# Nanobody variants against bacterial ribosomal protein uS9

The target is uS9, a protein of the small subunit of the bacterial ribosome.

Target sequence: MAKESRYTEAVGRRKTATARVRITPSKSTSMVVNGKDAKDYFPLNIMMKTAYEPLQVLGVTYTVTAKVRGGGQKAQAEAVRLGISRAIIEIVPEQRKDLKVRGFLKRDPRSRERKKFGLKGARRAPQWSKR

Starting nanobody (VHH): QVQLQESGGGLVQPGSSLRLSCAASGFTFDDGYMAWVRQAPGKGPEWVSSIKSDSGRTWYATSVKGRFSISRDNPSKTLYLQMNSLRPEDSAVYYCARAEFGSDGTFRLYRGQGTQVTVSS

Predicted starting complex, target first:
């Protein structure tokens, strides 16, 4: 009887989206969502960035698998983000307070409005066009 | 070739301050998060603090909040950690860390060699 999975599991929810996330410590990070590589599952890089955000912020690596259902893919990426955060807390329980999802999940709306200066309000641009 | 090099550690007394620096090269510094992680002997790595690419948000572990301040200077590609009111439990090797997310779905973690902080007694 082979017992190969040493994973930590957690559930993340966002709106109607639910993500069951499993993580295992690893030397390199990989992510599979609903049986597909995350890059093949999520159509936009921002959604992948959202899903990976806890790993980027904490500077840690895990093998991640997620089963997602419900909601749109944006909400699913946010659900994966929450599930990863919760699973990390189970692995490092002494940092539970520090890693609570509320502090982690707040987005910075100003960052989203900053274009490559190809602005929603003003497209002028370009300090680097003078480079 | 990504390089991160920490400096500024040392042996200090409780209550002292230290400022750690992390010099970065070989990647686009100003488009991603940066973090400080520490590791004490016999313990696993402990996340300390993180900062957004434009310094618009910072995060701190509860154990250091109010005492440590993370900052970055994007033109000089340098990350900082100001550590005030140091305690013996802050003794550790401190690493700066950068996680890159490639368009091919590859996640890569970079750390430097670390800088030792020792707070005696």
């Amino acid at each position: 009887m082979a017992k190969e999975s040493r994973y930590t599991e957690a559930v993340g929810r966002r709106k109607t989206a639910t993500a069951r996330v499993r993580i295992t410590p690893s030397k390199s990070t990989s992510m599979v969502v609903n049986g597909k590589d995350a890059k093949d599952y999520f159509p936009l890089n921002i959604m992948m960035k959202t899903a990976y955000e806890p790993l980027q912020v904490l500077g840690v690596t895990y093998t991640v698998t997620a089963k997602v259902r419900g909601g749109g893919q944006k909400a699913q990426a946010e659900a994966v983000r929450l599930g990863i955060s919760r699973a990390i807390i189970e692995i490092v329980p002494e940092q539970r307070k520090d890693l609570k999802v509320r502090g982690f999940l707040k987005r910075d709306p100003r960052s989203r409005e900053r274009k490559k200066f190809g602005l929603k309000g003003a497209r002028r641009a370009p300090q680097w066009s003078k480079r | 070739q990504v390089q991160l090099q920490e400096s500024g550690g040392g042996l200090v007394q409780p209550g002292s301050s230290l400022r750690l620096s992390c010099a970065a090269s070989g990647f686009t510094f100003d488009d991603g998060y940066m973090a400080w992680v520490r590791q004490a002997p016999g313990k696993g790595p402990e996340w300390v603090s993180s900062i957004k690419s434009d310094s618009g948000r910072t995060w701190y572990a509860t154990s250091v909040k109010g005492r440590f301040s993370i900052s970055r200077d994007n033109p000089s590609k340098t990350l900082y950690l100001q550590m005030n009111s140091l305690r013996p439990e802050d003794s550790a090797v401190y690493y700066c860390a950068r996680a890159e997310f490639g368009s091919d779905g590859t996640f890569r973690l970079y750390r430097g060699q670390g800088t030792q902080v020792t707070v005696s007694s």

The site covers the target's helix around Tyr52 to Leu58, the following loop through Thr61, a strand at Thr29, and helices and loops from Gln95 to Ser111. All structures and binding effects described here are computed, not measured.

Each step mutates the parent, the best binder up to that point. Residues are numbered sequentially along each chain, without an antibody numbering scheme.

## Step 1: Gly56Tyr

Gly56 lies in CDR2, with unknown contacts because the starting binder cannot be placed reliably on the target. Gly56Tyr is a large predicted gain for binding, and the variant becomes the parent. The binder now has a defined pose, but its Tyr56 makes no consistent target contact, so the gain has no direct explanation.

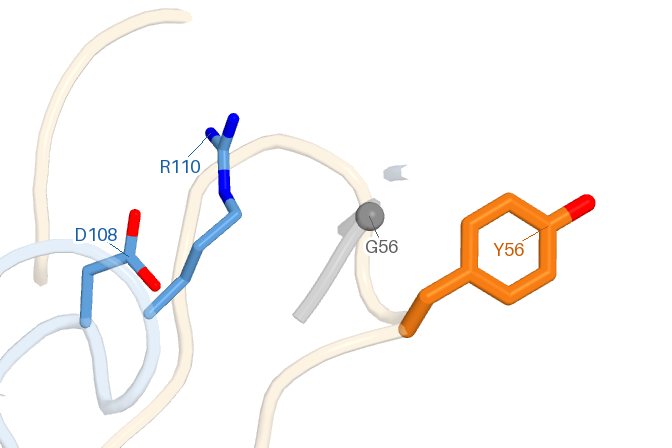
Gly56Tyr, with the old residue in gray, the new one in orange, and target Asp108 and Arg110 in blue. Each close-up shows one of several predicted models, with close polar atoms joined by dashes; the text counts only contacts that most of the models share.

## Step 2: Phe101Ala, Gly105Tyr, Leu109Val

In CDR3, Phe101 rests against target Met48, Lys49, Tyr52 and Gln56, Gly105 grazes target Lys39 and Met48, and Leu109 covers target Gly59, Val60 and Thr61. The predicted effect is strongly unfavorable, and the parent stays. No reliable pose remains. Losing the Phe101 ring is a plausible cause, though the mutations are not separated.

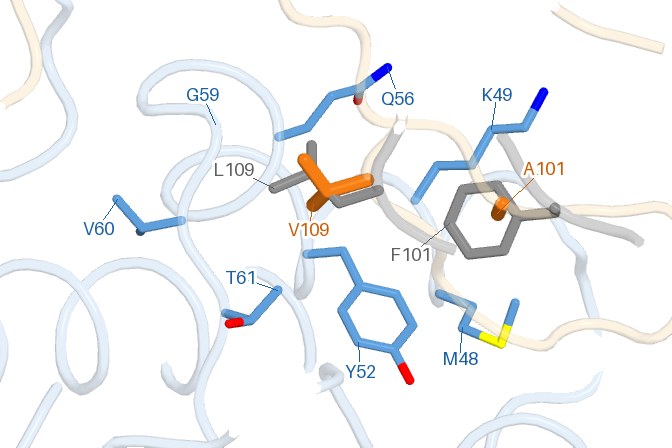
Leu109Val and Phe101Ala beside target Met48, Lys49, Tyr52, Gln56 and Gly59 to Thr61.

## Step 3: Tyr56Gly, Leu109Val

Binder Tyr56 has no stable partner, while Leu109 lies along the target's Gly59 to Thr61 loop. Modelled binding holds about steady, and the parent is retained. Val109 reaches target Gly59 and Thr61 but not Val60. Binder Tyr33 stops packing against target Glu53, and binder Glu46 nears the like-charged target Glu94. Tyrosine at 56 appears dispensable in this combination.

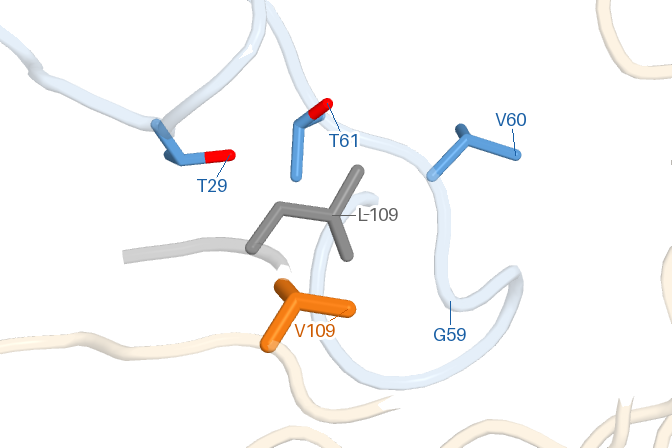
Leu109Val with target Thr29, Gly59, Val60 and Thr61.

## Step 4: Asp54Ser, Phe107Leu

Asp54 in CDR2 has no lasting contact, whereas Phe107 in CDR3 sits among target Thr29, Tyr52, Leu55 and Gln56. Introduced into the parent, the pair produces a predicted loss in binding and is dropped. Leu107 keeps only target Tyr52 and Gln56. Binder Trp59 leaves target Val57, while binder Ala97 meets target Gly59. Looser packing in this variant may explain the loss.

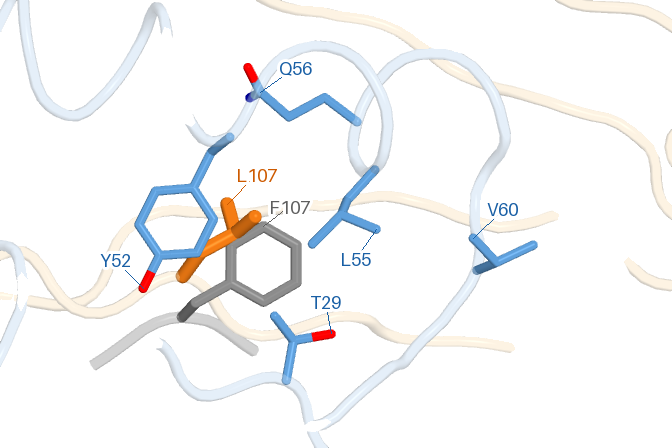
Phe107Leu among target Thr29, Tyr52, Leu55, Gln56 and Val60.

## Step 5: Asp104Tyr, Phe107Trp

Asp104 in CDR3 only brushes target Lys39, and Phe107 occupies the space between the target's Thr29 strand and Tyr52 helix. The pair is a large predicted loss for binding and is not kept. The binder can no longer be placed with confidence. Tryptophan may be too bulky here, although Tyr104 could also be responsible.

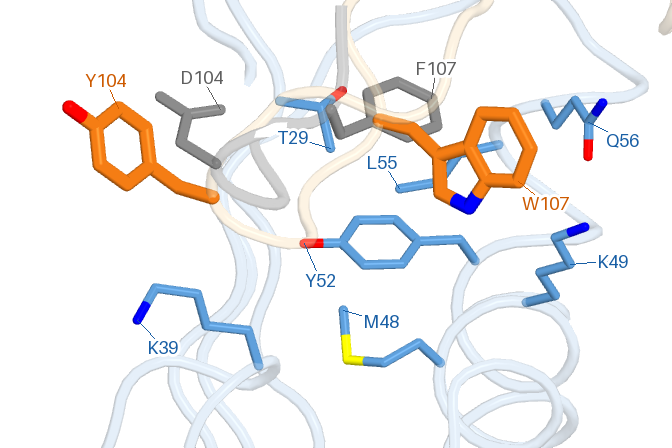
Phe107Trp and Asp104Tyr near target Thr29, Lys39, Met48, Tyr52 and Gln56.

## Step 6: Trp59Lys, Phe101Gln

Trp59 in CDR2 leans on target Val57, and Phe101 covers the target surface around Tyr52. The computed effect on binding is strongly unfavorable, so the parent stands. The variant has no dependable pose. Both mutations trade aromatic rings for flexible polar chains, which probably cover nonpolar surface less well.

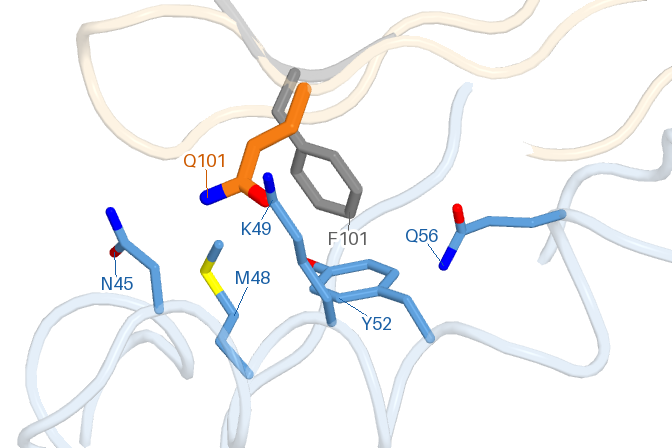
Phe101Gln laid onto the parent's pose, with target Asn45, Met48, Lys49, Tyr52 and Gln56.

## Step 7: Ser50Leu

Ser50 in CDR2 sits against target Val57 and hydrogen-bonds to its backbone. Predicted binding deteriorates sharply versus the parent, which is kept. This mutation alone leaves the pose unresolved. A leucine side chain cannot form that hydrogen bond and probably crowds a closely fitted spot.

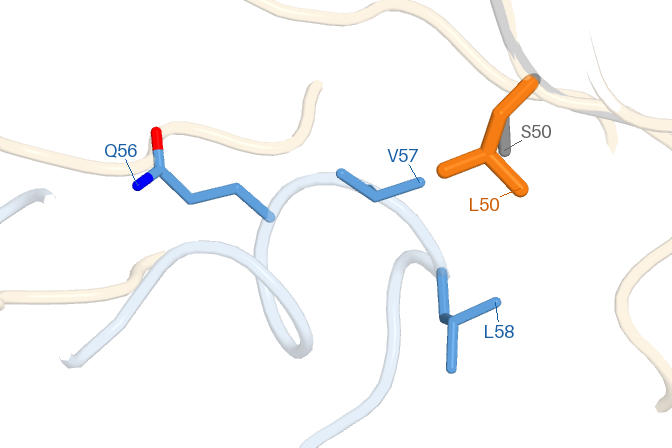
Ser50Leu laid onto the parent's pose, with target Val57 and Leu58.

## Step 8: Glu100Asp, Phe107Leu, Leu109Ala

Within CDR3, Glu100 has no regular partner, Phe107 contacts target Thr29, Tyr52, Leu55 and Gln56, and Leu109 lies on the target's Gly59 loop. Together the mutations produce a predicted gain in binding, and all are carried forward.

Leu107 keeps the ring's partners, adds target Thr61 and forms a backbone-to-backbone hydrogen bond with target Thr29. Ala109 touches the target only lightly, and Asp100 stays unengaged. Binder Ala99 gains target Gly59, while Phe101 gives up target Met48, Lys49 and Gln56. Since Leu107 lacks the strand hydrogen bond in step 4, shrinking 107 and 109 together may let CDR3 settle closer.

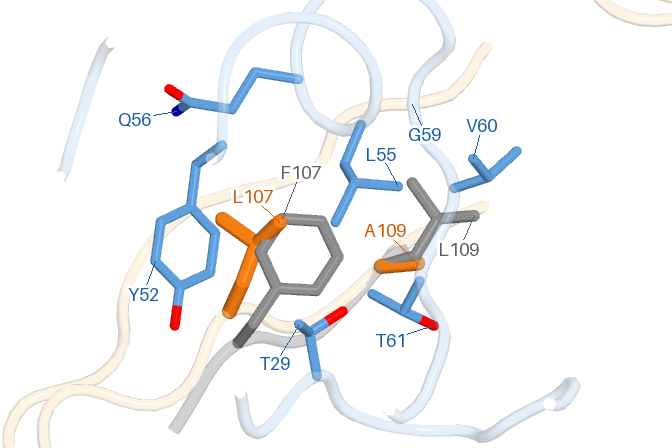
Phe107Leu and Leu109Ala, with the old binder laid onto the new pose near target Thr29, Tyr52, Leu55 and Gly59 to Thr61.

## Step 9: Trp59Met, Leu107Val, Ala109Asp

Trp59 now contacts target Val57 and Phe104, hydrogen-bonding to the latter's backbone. Leu107 pairs with target Thr29, and Ala109 skims target Lys27, Gly59 and Thr61. The set is a large computed loss for binding and is discarded. No credible pose emerges. The missing indole, shorter reach at 107 or new charge at 109 could each contribute.

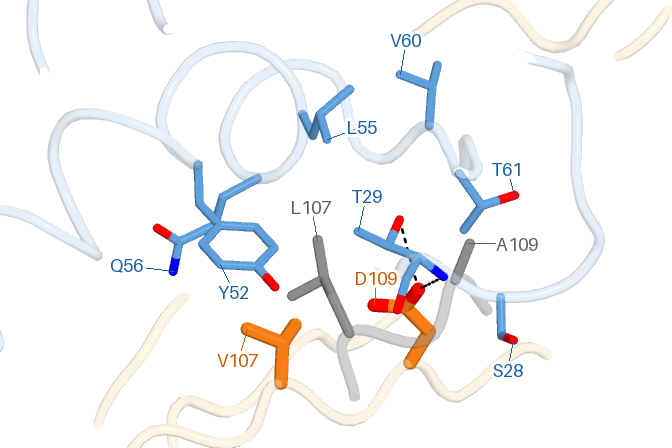
Leu107Val and Ala109Asp with target Thr29, Tyr52, Leu55, Val60 and Thr61.

## Step 10: Ala109Val

Ala109 makes only glancing contact with target Lys27, Gly59 and Thr61. The predicted effect of valine is unfavorable, and alanine stays. Val109 presses on target Gly59 and Thr61, while binder Trp47 and Phe101 gain target Gln95 and Met48, respectively. Despite the added contact, the branched side chain may seat CDR3 less well.

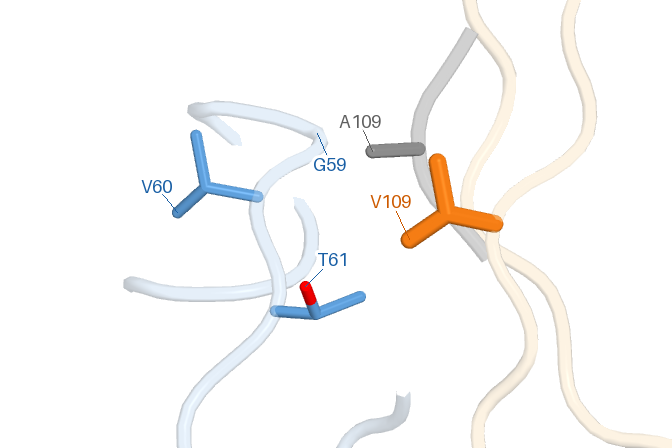
Ala109Val beside target Gly59, Val60 and Thr61.

## Step 11: Ser53Trp, Tyr56Gly

In CDR2, Ser53 has no persistent contact, while Tyr56 rests on target Arg112 in this parent. Predicted binding improves, and the variant becomes the parent. Neither new residue engages the target consistently, but binder Trp47 gains target Leu99, and binder Arg57 hydrogen-bonds to the backbone of target Lys106. The benefit may be indirect, through loop shape.

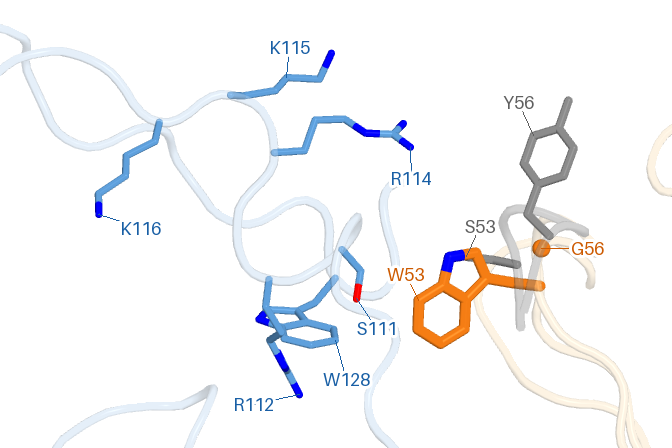
Tyr56Gly and Ser53Trp with target Ser111, Arg112, Arg114 to Lys116 and Trp128.

## Step 12: Asp54Glu, Ala109Val

Asp54 still lacks a steady partner, and Ala109 now sits against target Val60. Introduced into the parent, the pair produces a large predicted loss in binding and is set aside.

Glu54 remains unengaged, Val109 meets target Gly59, and the pose shifts. Binder Ala99 gains packing and a backbone hydrogen bond with target Gln56. However, binder Trp47 leaves target Leu99, and binder Arg57 and Trp59 lose their bonds to the backbones of target Gly103 and Phe104. These losses likely outweigh the gain.

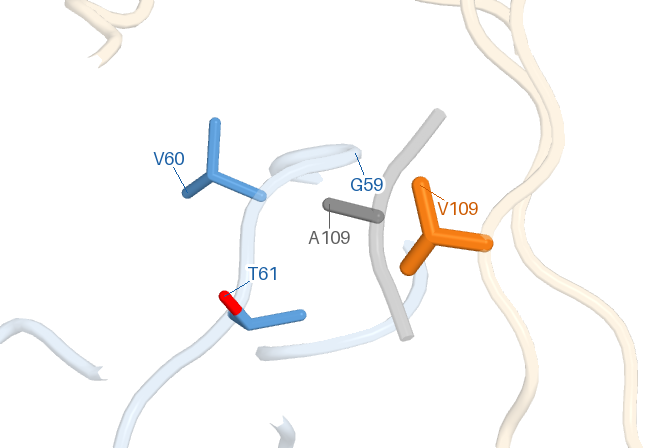
Ala109Val next to target Gly59, Val60 and Thr61.

## Step 13: Thr106His, Leu107Ile

Thr106 in CDR3 grazes target Ser28 and Thr29, while Leu107 nests among target Thr29, Tyr52, Leu55, Gln56 and Thr61. The pair is a large modelled loss for binding, and the parent remains.

His106 contacts target Ser30. Ile107 preserves the backbone bond but misses target Leu55 and Thr61. Binder Phe101 regains target Met48 and Lys49, and binder Trp47 loses target Asp98. Isoleucine branches nearer the backbone and may fit less deeply, though histidine could share the blame.

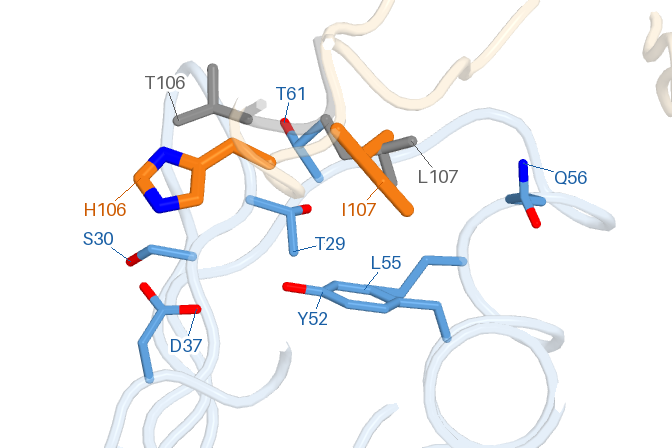
Leu107Ile and Thr106His with target Thr29, Ser30, Tyr52, Leu55, Gln56 and Thr61.

## Step 14: Ala109Val

Ala109, which contacts target Val60, is now mutated alone in the current parent. The computed effect on binding is unfavorable, and the mutation is dropped. Val109 touches target Gly59 and Val60, and binder Ala99 engages target Gln56. Binder Trp47 loses target Asp98, Trp59 its bond to target Phe104, and Leu107 its contact with target Thr61. Extra bulk at 109 seems to disturb more useful contacts elsewhere.

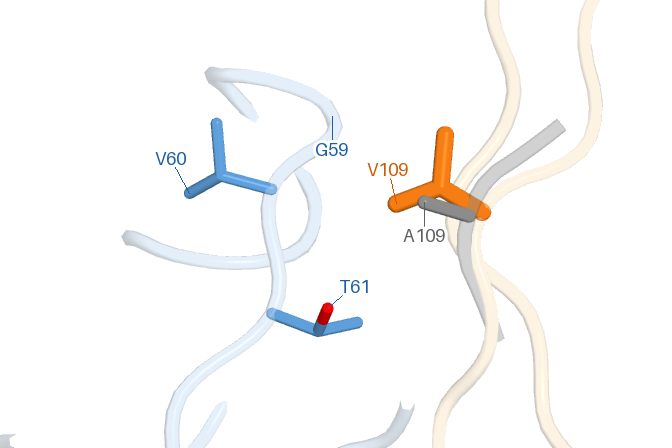
Ala109Val with the target loop residues Gly59, Val60 and Thr61.

## Step 15: Ser50Asn, Phe101Glu, Arg108Ile

Ser50 in CDR2 rests on target Val57 and hydrogen-bonds to its backbone. In CDR3, Phe101 lies against target Tyr52, and Arg108 brushes target Lys27, Ser28 and Thr61. Predicted binding falls far below that of the parent, which is retained. The variant cannot be positioned reliably. Asparagine may crowd the spot that serine fits, and glutamate replaces a packing ring with a charge, but no mutation is tested alone.

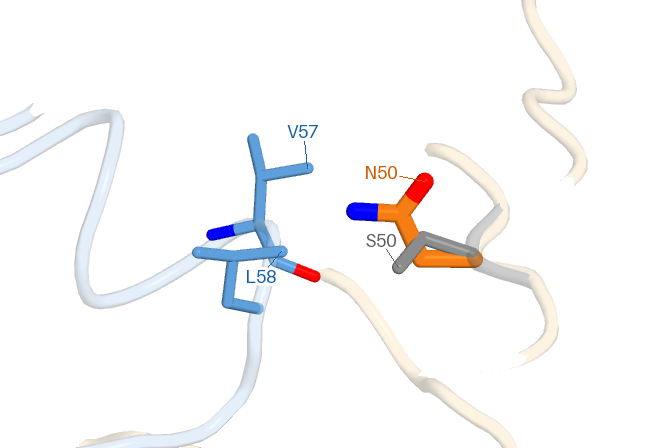
Ser50Asn laid onto the parent's pose, with target Val57 and Leu58.

## Final design

The best variant comes from step 11 and differs from the start by Ser53Trp, Glu100Asp, Phe107Leu and Leu109Ala. Its predicted binding is far better than the start's, and its interface is modelled with moderate confidence.

Final sequence: QVQLQESGGGLVQPGSSLRLSCAASGFTFDDGYMAWVRQAPGKGPEWVSSIKWDSGRTWYATSVKGRFSISRDNPSKTLYLQMNSLRPEDSAVYYCARADFGSDGTLRAYRGQGTQVTVSS

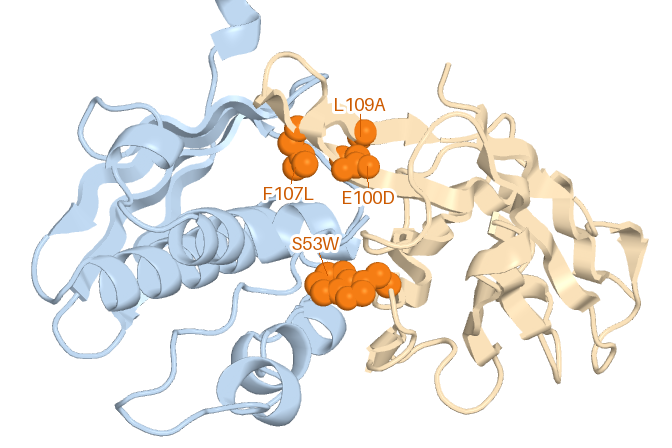
The final complex, with the target in pale blue, the binder in pale orange and side chains that differ from the start as orange spheres.

## What this target wants from a binder

In CDR3, the predictions favor leucine at 107, filling the space between strand and helix and pairing with the backbone of target Thr29, together with a small alanine at 109. They also appear to favor an aromatic ring at 101 against target Tyr52, although that position is never changed alone.

In CDR2, they favor a small hydroxyl side chain at 50, bonded to the backbone of target Val57. Binder Trp59 spans target Val57 and Phe104, binder Arg57 bonds to the target backbone at Gly103, Phe104 and Lys106, and binder Lys52 forms a salt bridge with target Asp108. Tryptophan at 53 and glycine at 56 are favored together without steady contacts of their own. Tyr33 in CDR1 hydrogen-bonds to target Glu53, framework Trp47 covers target Leu58, Asp98 and Leu99, and framework Thr62 hydrogen-bonds to target Asp98.

The predictions most directly disfavor leucine at 50 and valine in place of alanine at 109. Tryptophan, valine or isoleucine at 107 and removal of the rings at 59 or 101 also look best avoided, though that evidence comes only from combined mutations.